Reshaping a minibinder against a helix-hairpin-helix protein

The target was a helix-hairpin-helix DNA-binding motif class 1 domain-containing protein, or possibly one domain of it: MGGPAPAANAPGGGAGPPGTTGPAAGAGPTTPVSLNTATPDQLDALPGVGPVLARHIVEYRTRNSGFRSVDELREVNGIGDRRFADLRALVRL

The starting design was an 87-residue minibinder: DLNIAFTFDPPDNQMTGVFRKGNLKVYMLLGIDKKTKRFAVEAVVEEGGVERHFDFPLPTSKKRLSEKEMIAIIRKYAEKVVAIAEQ

Backbone model:
Amino acid sequence: MGGPAPAANAPGGGAGPPGTTGPAAGAGPTTPVSLNTATPDQLDALPGVGPVLARHIVEYRTRNSGFRSVDELREVNGIGDRRFADLRALVRL
Amino acid sequence: DLNIAFTFDPPDNQMTGVFRKGNLKVYMLLGIDKKTKRFAVEAVVEEGGVERHFDFPLPTSKKRLSEKEMIAIIRKYAEKVVAIAEQ
Repeated sequence: MGGPAPAANAPGGGAGPPGTTGPAAGAGPTTPVSLNTATPDQLDALPGVGPVLARHIVEYRTRNSGFRSVDELREVNGIGDRRFADLRALVRL
Repeated sequence: DLNIAFTFDPPDNQMTGVFRKGNLKVYMLLGIDKKTKRFAVEAVVEEGGVERHFDFPLPTSKKRLSEKEMIAIIRKYAEKVVAIAEQ
């Protein structure tokens, strides 16, 4: 079992209090995953990512001293335009 | 022999394959390496919480592979990865 549950504390504390339907108790993505601080397990849990791409994301941010924008996901090996479109709303810096 | 679940992604010019063999869970990605501009197959093999990583650059300099070609390549390298992992 390598995939962690979505972490409530990994994002930048987006306490969205009004979301009475679907609060942070659900398994769904309540906050975007940080590209610059997420663990490989948190990245692996993103839809369509898996362990190969999770490793590529971590390698990219290490080599480039972090992501400067979400658009840089398209520079990661294995992430092209389609996969980027699927992920862009689920991630942040 | 191996029951691989393929996902073909023609816009991104890649294919993934996922399968299990015994205690191994194998995740395969065939796509273009952005640095070399050549196709490569990468694999992660998980067994008992331990991951092993493999990278096989392909000899072809083709810019595109058909779905059938990608399936054949992933099957070939899946057999190789399993053989290595089960040694």

The binder laid its strands across a largely helical site. Its Tyr27, Leu29 and Val44 covered a nonpolar patch formed by the target's Pro51, Val52 and Leu53, beside the target's Arg55 and His56. Binder Gln14 and Lys34 met the target loop from Val76 to Gly80, while binder Asp9 and Asp12 reached the helix bearing Arg82 and Arg83. Every structure and binding outcome here came from prediction, and none was measured. Each round modified the current lead, meaning the best design so far.

We begin with D9Y, in the binder's first strand. Predicted binding, given this substitution, stayed level. Asp9 had formed a salt bridge with target Arg82, whereas the tyrosine rested against target Arg83. The new packing may have made up for the lost charge pair, and the starting design remained the current lead.

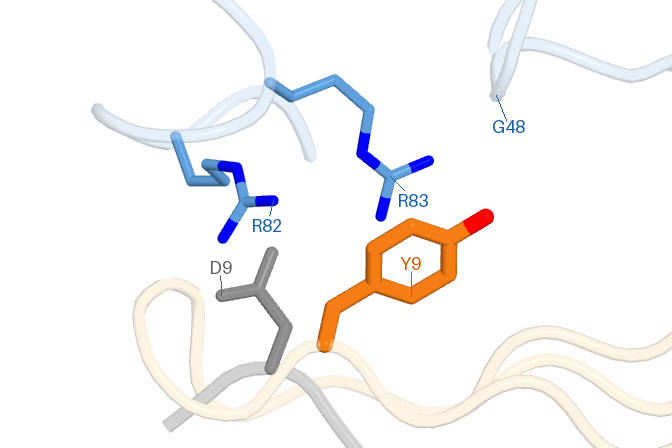
D9Y near target Arg82 and Arg83, with the old side chain in gray, the new one in orange and target residues in blue. These views use one predicted model apiece and draw its polar contacts as dashes; some don't hold up in repeat predictions, and the text doesn't count them.

Under K35E and E46R, in round two, the predicted affinity moved upward. Lys35, in a binder loop, had sat near the similarly positive target Arg63, and glutamate removed that pairing while hardly making contact. On the fourth strand, Glu46 had only grazed the target, but Arg46 formed a salt bridge with target Asp44 and lay against Pro51. Better charge matching plausibly helped, though neither substitution was tested alone. Both were carried forward.

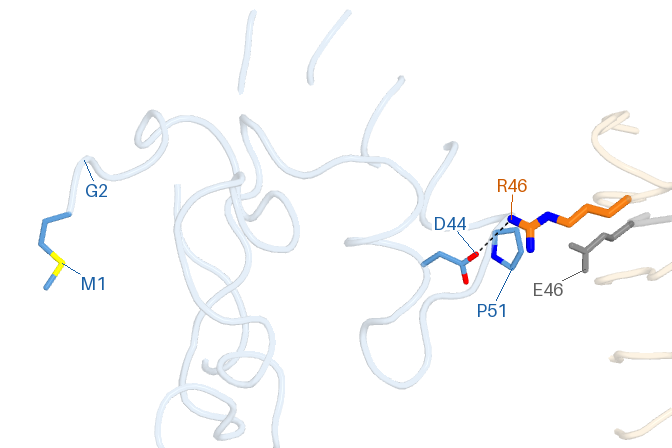
E46R, with target Met1, Gly2, Asp44 and Pro51.

Round three combined D9Y with D33V, probably a neutral change by prediction. Tyr9 replaced a salt bridge to target Arg83 with packing against it. On the third strand, Val33 only brushed target Asn77, as the aspartate had. Neither was kept.

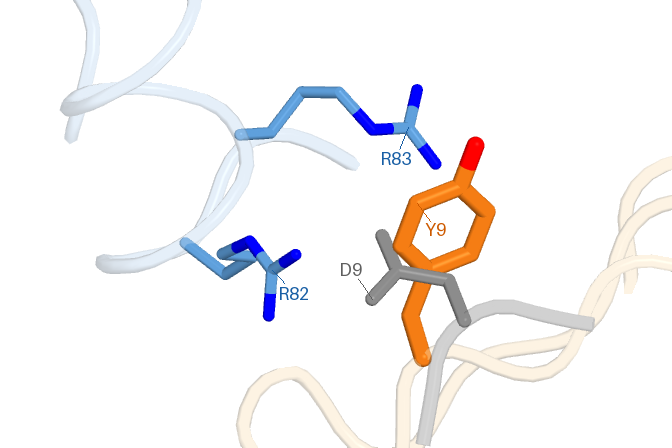
D9Y beside target Arg82 and Arg83.

Given Q14E and R46H, in round four, predicted binding dropped sharply. Gln14, on the second strand, had hydrogen-bonded to target Arg83 and the backbone of Gly78, while binder Arg46 had paired with target Asp44. The variant could not be placed reliably, so any explanation is an inference. Glutamate lacks glutamine's hydrogen-bond donor, and histidine is shorter than arginine and mostly uncharged. Either could have hurt, and both were discarded.

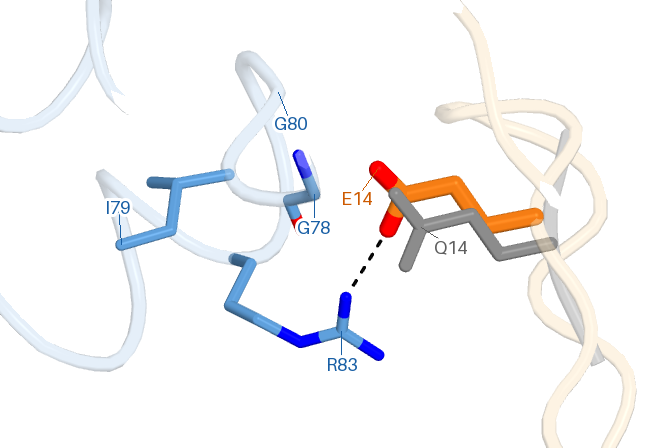
Q14E, with target Gly78, Ile79, Gly80 and Arg83.

Under E42L, in round five, the modelled affinity moved downward. Glu42, on the fourth strand, had touched target Val52 and His56 and hydrogen-bonded to the histidine. Leucine touched both but could not make the bond, and binder Leu29 lost contact with target Leu53. This suggested that His56 preferred a polar partner, and the current lead stood.

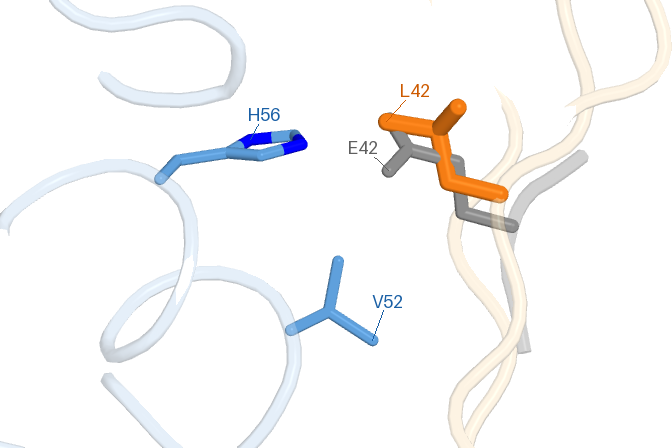
E42L next to target Val52 and His56.

Round six paired K34E with V44A and was predicted to give a probably weaker binder. From its loop, Lys34 had lain along target Glu75, Val76 and Asn77, with hydrogen bonds to Asn77 and the backbone of Ile79. Val44, on the fourth strand, had covered target Pro51 and Val52. No trustworthy arrangement emerged for the variant. An acid near target Glu75 could have been repelled, or alanine could have left the nonpolar patch underfilled. The pair was dropped.

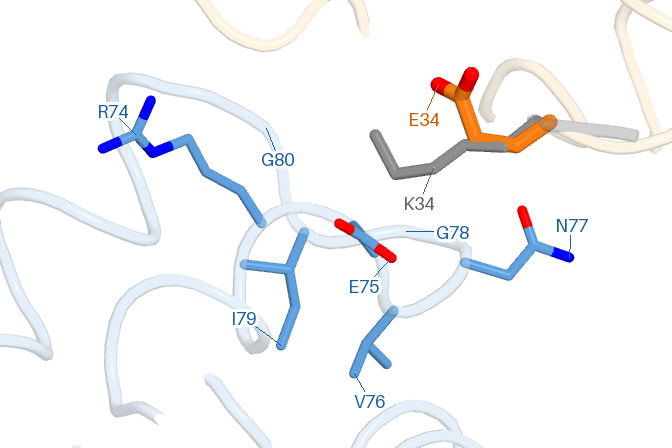
K34E and the target stretch from Arg74 to Gly80.

Computed binding, given D33L and K34I in round seven, fell. Leu33 stayed at the fringe of target Asn77. Ile34 kept its backbone hydrogen bond to that residue but lost the contact with target Val76 and the bond to Ile79. Elsewhere, binder Glu35 gained a bond to target Asn77, binder Gln14 lost its bond to target Arg83, and binder Glu51 approached the like-charged target Asp44. Losing lysine's amine, a good donor to backbone carbonyls, was one plausible cause. Neither substitution was retained.

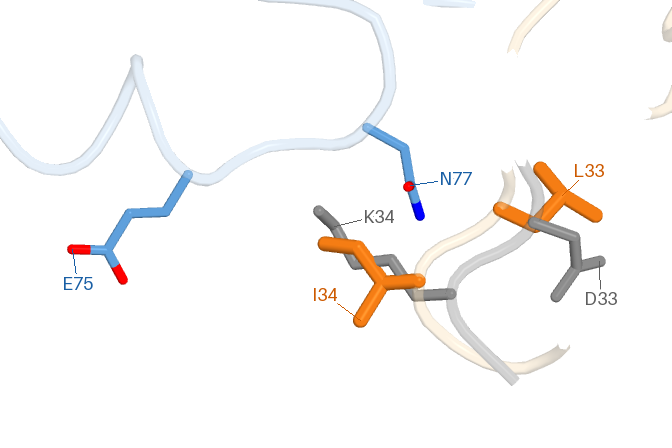
K34I and D33L near target Glu75 and Asn77, with the old binder laid onto the new pose.

Under D12Y, Y27K, D33E and K34R, in round eight, the predicted affinity moved far downward. Asp12, in a binder loop, had hydrogen-bonded to the target backbone at Asp81, Arg82 and Arg83, as a small carboxylate often does at the start of a helix. Binder Tyr27 had covered target Pro51, and binder Lys34 had fitted along the target loop. With the variant's placement uncertain, the loss could not be assigned to any one substitution, and all were set aside.

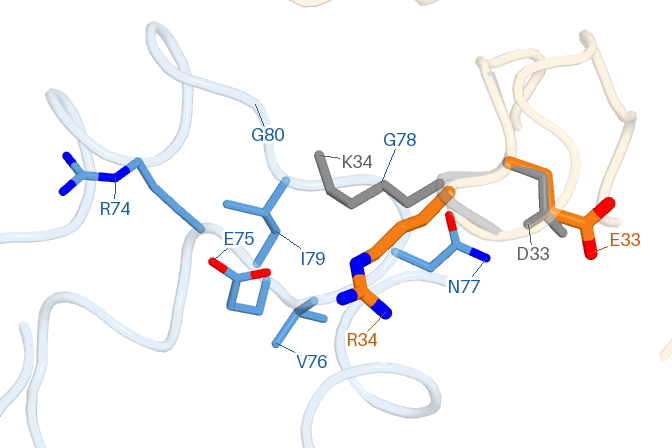
K34R and D33E by target Arg74 through Gly80, with the variant laid onto the earlier design's pose.

Round nine tried D33N, which the prediction marked as probably neutral. Acid and amide alike scarcely reached target Asn77, so the charge here seemed to matter little. Asp33 stayed.

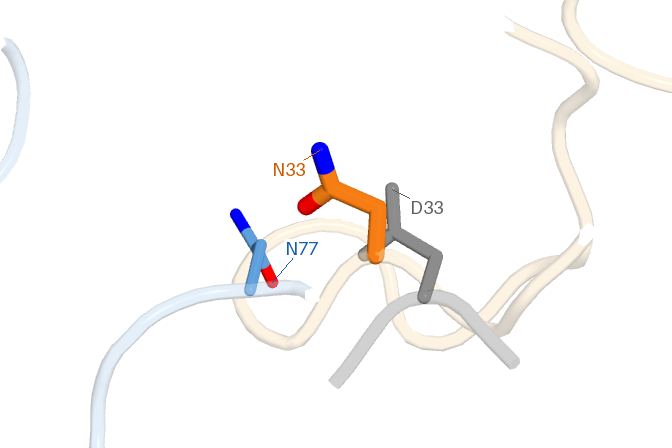
D33N beside target Asn77.

Given H53A, in round ten, expected binding stayed level. His53, on the binder's fifth strand, had leaned on target Arg55, and alanine still did. The ring appeared dispensable in this setting, but the current lead did not change.

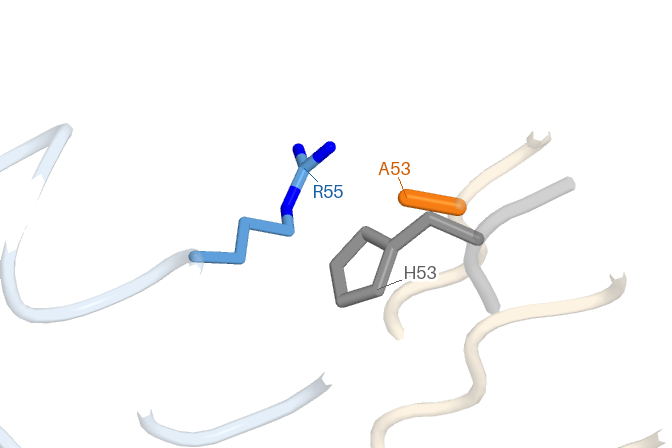
H53A beside target Arg55.

Under A43S and R46K, both on the fourth strand, the predicted affinity in round eleven did not move appreciably. Ser43, like alanine, only skimmed target Val52. Lys46 preserved the salt bridge to target Asp44 and the packing against Pro51, suggesting that either long, positive side chain could serve. Neither substitution was adopted.

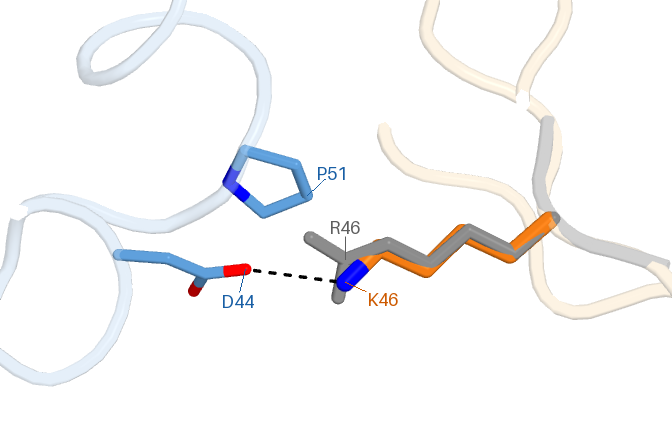
R46K with target Asp44 and Pro51, the old binder laid onto the new pose.

Round twelve brought E42Q, probably a neutral change in modelled binding. Glutamine gave up contact with target Val52 but kept the packing and hydrogen bond with His56. Set beside the leucine result, this implied that hydrogen bonding mattered more than negative charge. The current lead was unchanged.

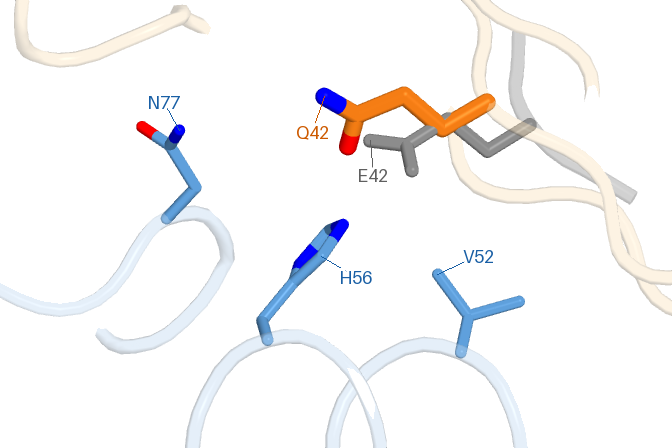
E42Q among target Val52, His56 and Asn77.

Predicted binding, given D33E in round thirteen, held steady. The longer acid still made only glancing contact with target Asn77, and it was not carried forward.

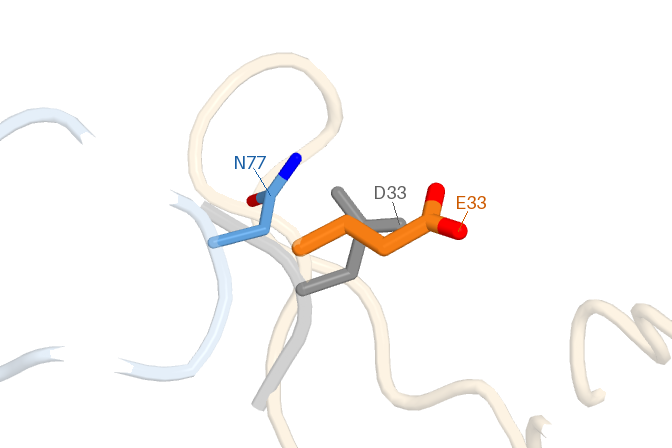
D33E beside target Asn77.

Under E42N, in round fourteen, the computed affinity moved strongly upward. Asparagine packed against target His56 and hydrogen-bonded to it, just as glutamine had, so the telling differences lay nearby. Target Arg55 now had a hydrogen bond with the backbone of binder Ala43, packing from binder Val44 and a salt bridge with binder Asp55.

Asparagine is one methylene shorter than glutamate or glutamine, and it may have let the sheet settle against Arg55 while still satisfying His56. The predicted gain came despite lost hydrogen bonds from binder Asp12 to target Asp81 and from binder Gln14 to target Arg83, and despite binder Leu29 leaving target Leu53. This design became the current lead.

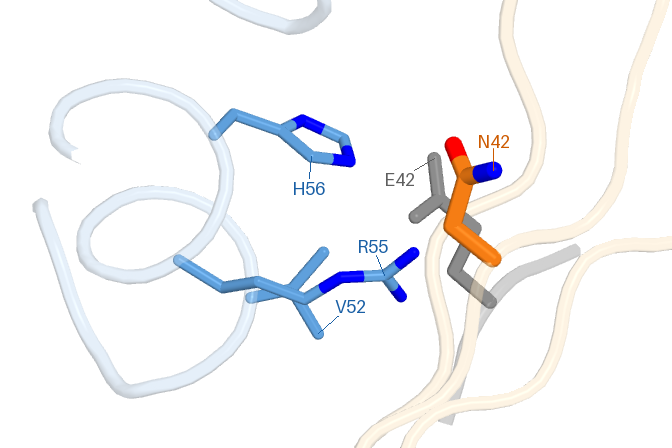
E42N with target Val52, Arg55 and His56.

Round fifteen tested F54L, on the fifth strand, and the prediction was a probably neutral change. Neither side chain did more than graze target Arg55, which fitted the lack of effect. Phe54 was retained.

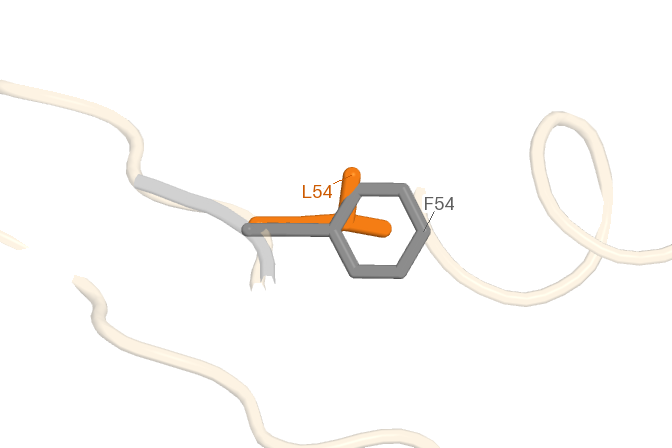
F54L, with no target residue close enough to be drawn.

Given N42R, in round sixteen, predicted binding dropped steeply. Arginine still lay against target His56, but it lost the hydrogen bond and brought a positive charge close to target Arg55. Repulsion and extra bulk probably compounded the missing bond. Asn42 stayed.

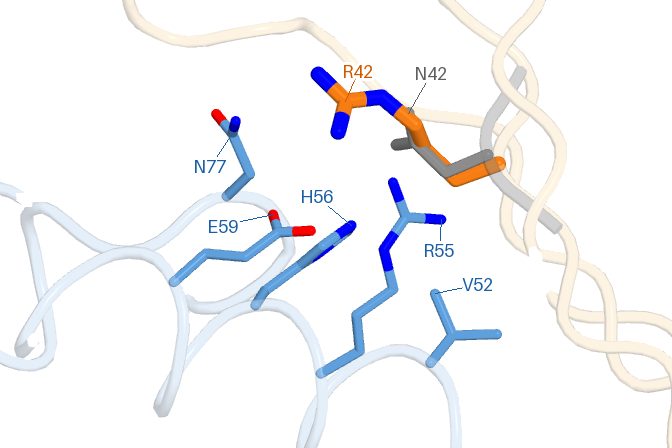
N42R among target Val52, Arg55, His56, Glu59 and Asn77.

Under D9G, in round seventeen, the expected affinity did not move noticeably. Glycine surrendered the salt bridge to target Arg83, but binder Pro10 picked up a backbone hydrogen bond to that arginine and packing against target Arg82. Binder Leu29 also returned to target Leu53. These gains may have balanced the loss, and the current lead kept Asp9.

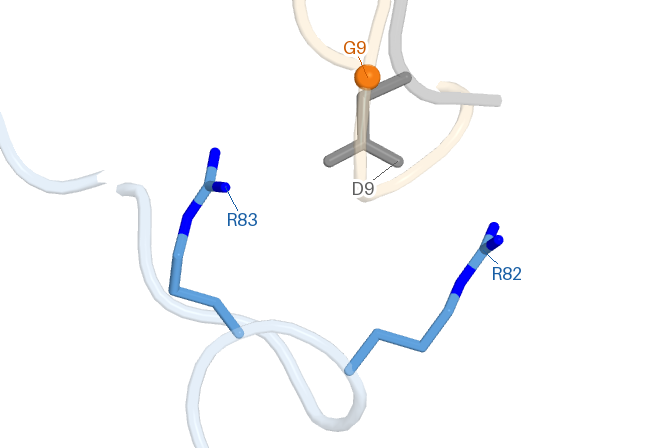
D9G near target Arg82 and Arg83.

Round eighteen joined N42Q to R46Y, giving what was probably a far worse binder by prediction. Gln42 kept the hydrogen bond to target His56 but no longer packed against it, and Tyr46 covered target Pro51 without a salt bridge to Asp44. Binder Ala43 lost its bond to target Arg55, and binder Asp33 and Lys34 lost bonds to the target loop, although contacts with target Arg82 and Arg83 returned. The longer amide, the missing charge or both could have been responsible. Neither was kept.

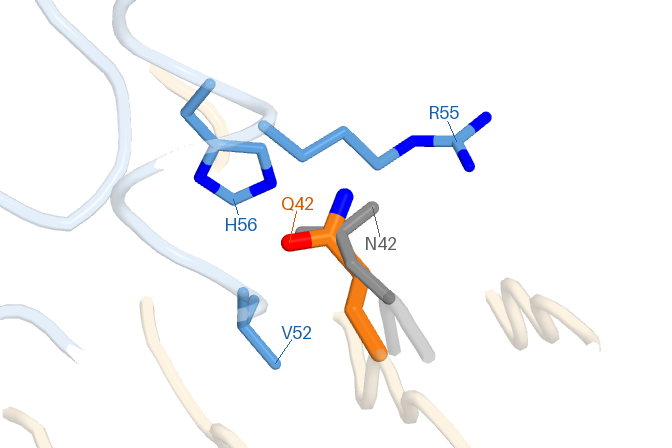
N42Q with target Val52, Arg55 and His56.

Given P11E, G31F, I32R and H53A, in round nineteen, predicted binding rose. On the third strand, Gly31 had made no consistent contact, whereas Phe31 lay against target His56 and Asn77. Binder Leu29 also regained target Leu53. Glu11, in a binder loop, and Arg32, on the third strand, remained peripheral. Ala53 still touched target Arg55 but lacked the hydrogen bond that histidine had by then formed. Binder Ala43 and Val44 lost their contacts with that arginine too, and binder Asp55 came near the like-charged target Glu59. The new aromatic packing was an appealing explanation, but no variant isolated it. All four substitutions were carried forward.

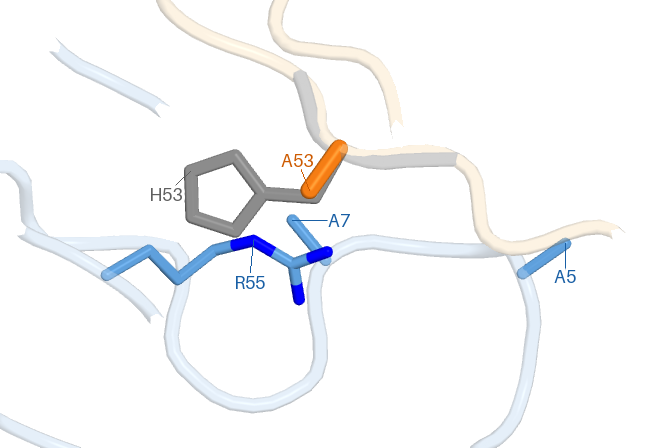
H53A with target Ala5, Ala7 and Arg55, the old binder laid onto the new pose.

That design was the best overall, carrying P11E, G31F, I32R, K35E, E42N, E46R and H53A. Its interface was modelled with confidence, and it was predicted to bind far better than the start.

Its sequence was: DLNIAFTFDPEDNQMTGVFRKGNLKVYMLLFRDKETKRFAVNAVVREGGVERAFDFPLPTSKKRLSEKEMIAIIRKYAEKVVAIAEQ

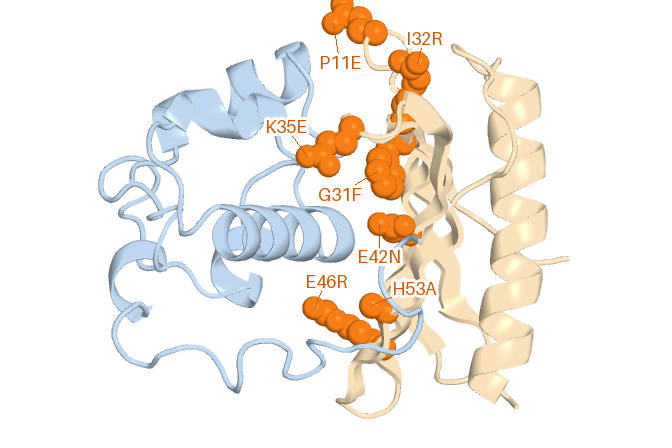
The final complex, with the target in pale blue, the binder in pale orange and side chains that differ from the start as orange spheres.

So what did this target want? Most clearly, the predictions favored a short, neutral hydrogen-bonding side chain, asparagine, at binder position 42, facing target His56. They favored a long positive residue at 46, reaching target Asp44 across Pro51. That came with an acid at 35, which ended in a salt bridge with target Arg63, while binder Asp55 paired with target Arg55. In the best design, Tyr27, Leu29 and Val44 covered the target's nonpolar patch, and Phe31 added an aromatic surface against target His56 and Asn77. Binder Asp12, Gln14 and Lys34 lined the target loop and seemed worth preserving, although each was changed only alongside other residues.

The predictions disfavored leucine and especially arginine at binder position 42, as well as combinations that removed the positive charge at 46, shrank Val44 or replaced those loop-facing residues. Binder positions 9, 33, 43, 53 and 54 tolerated substitution, but none showed a predicted gain of its own.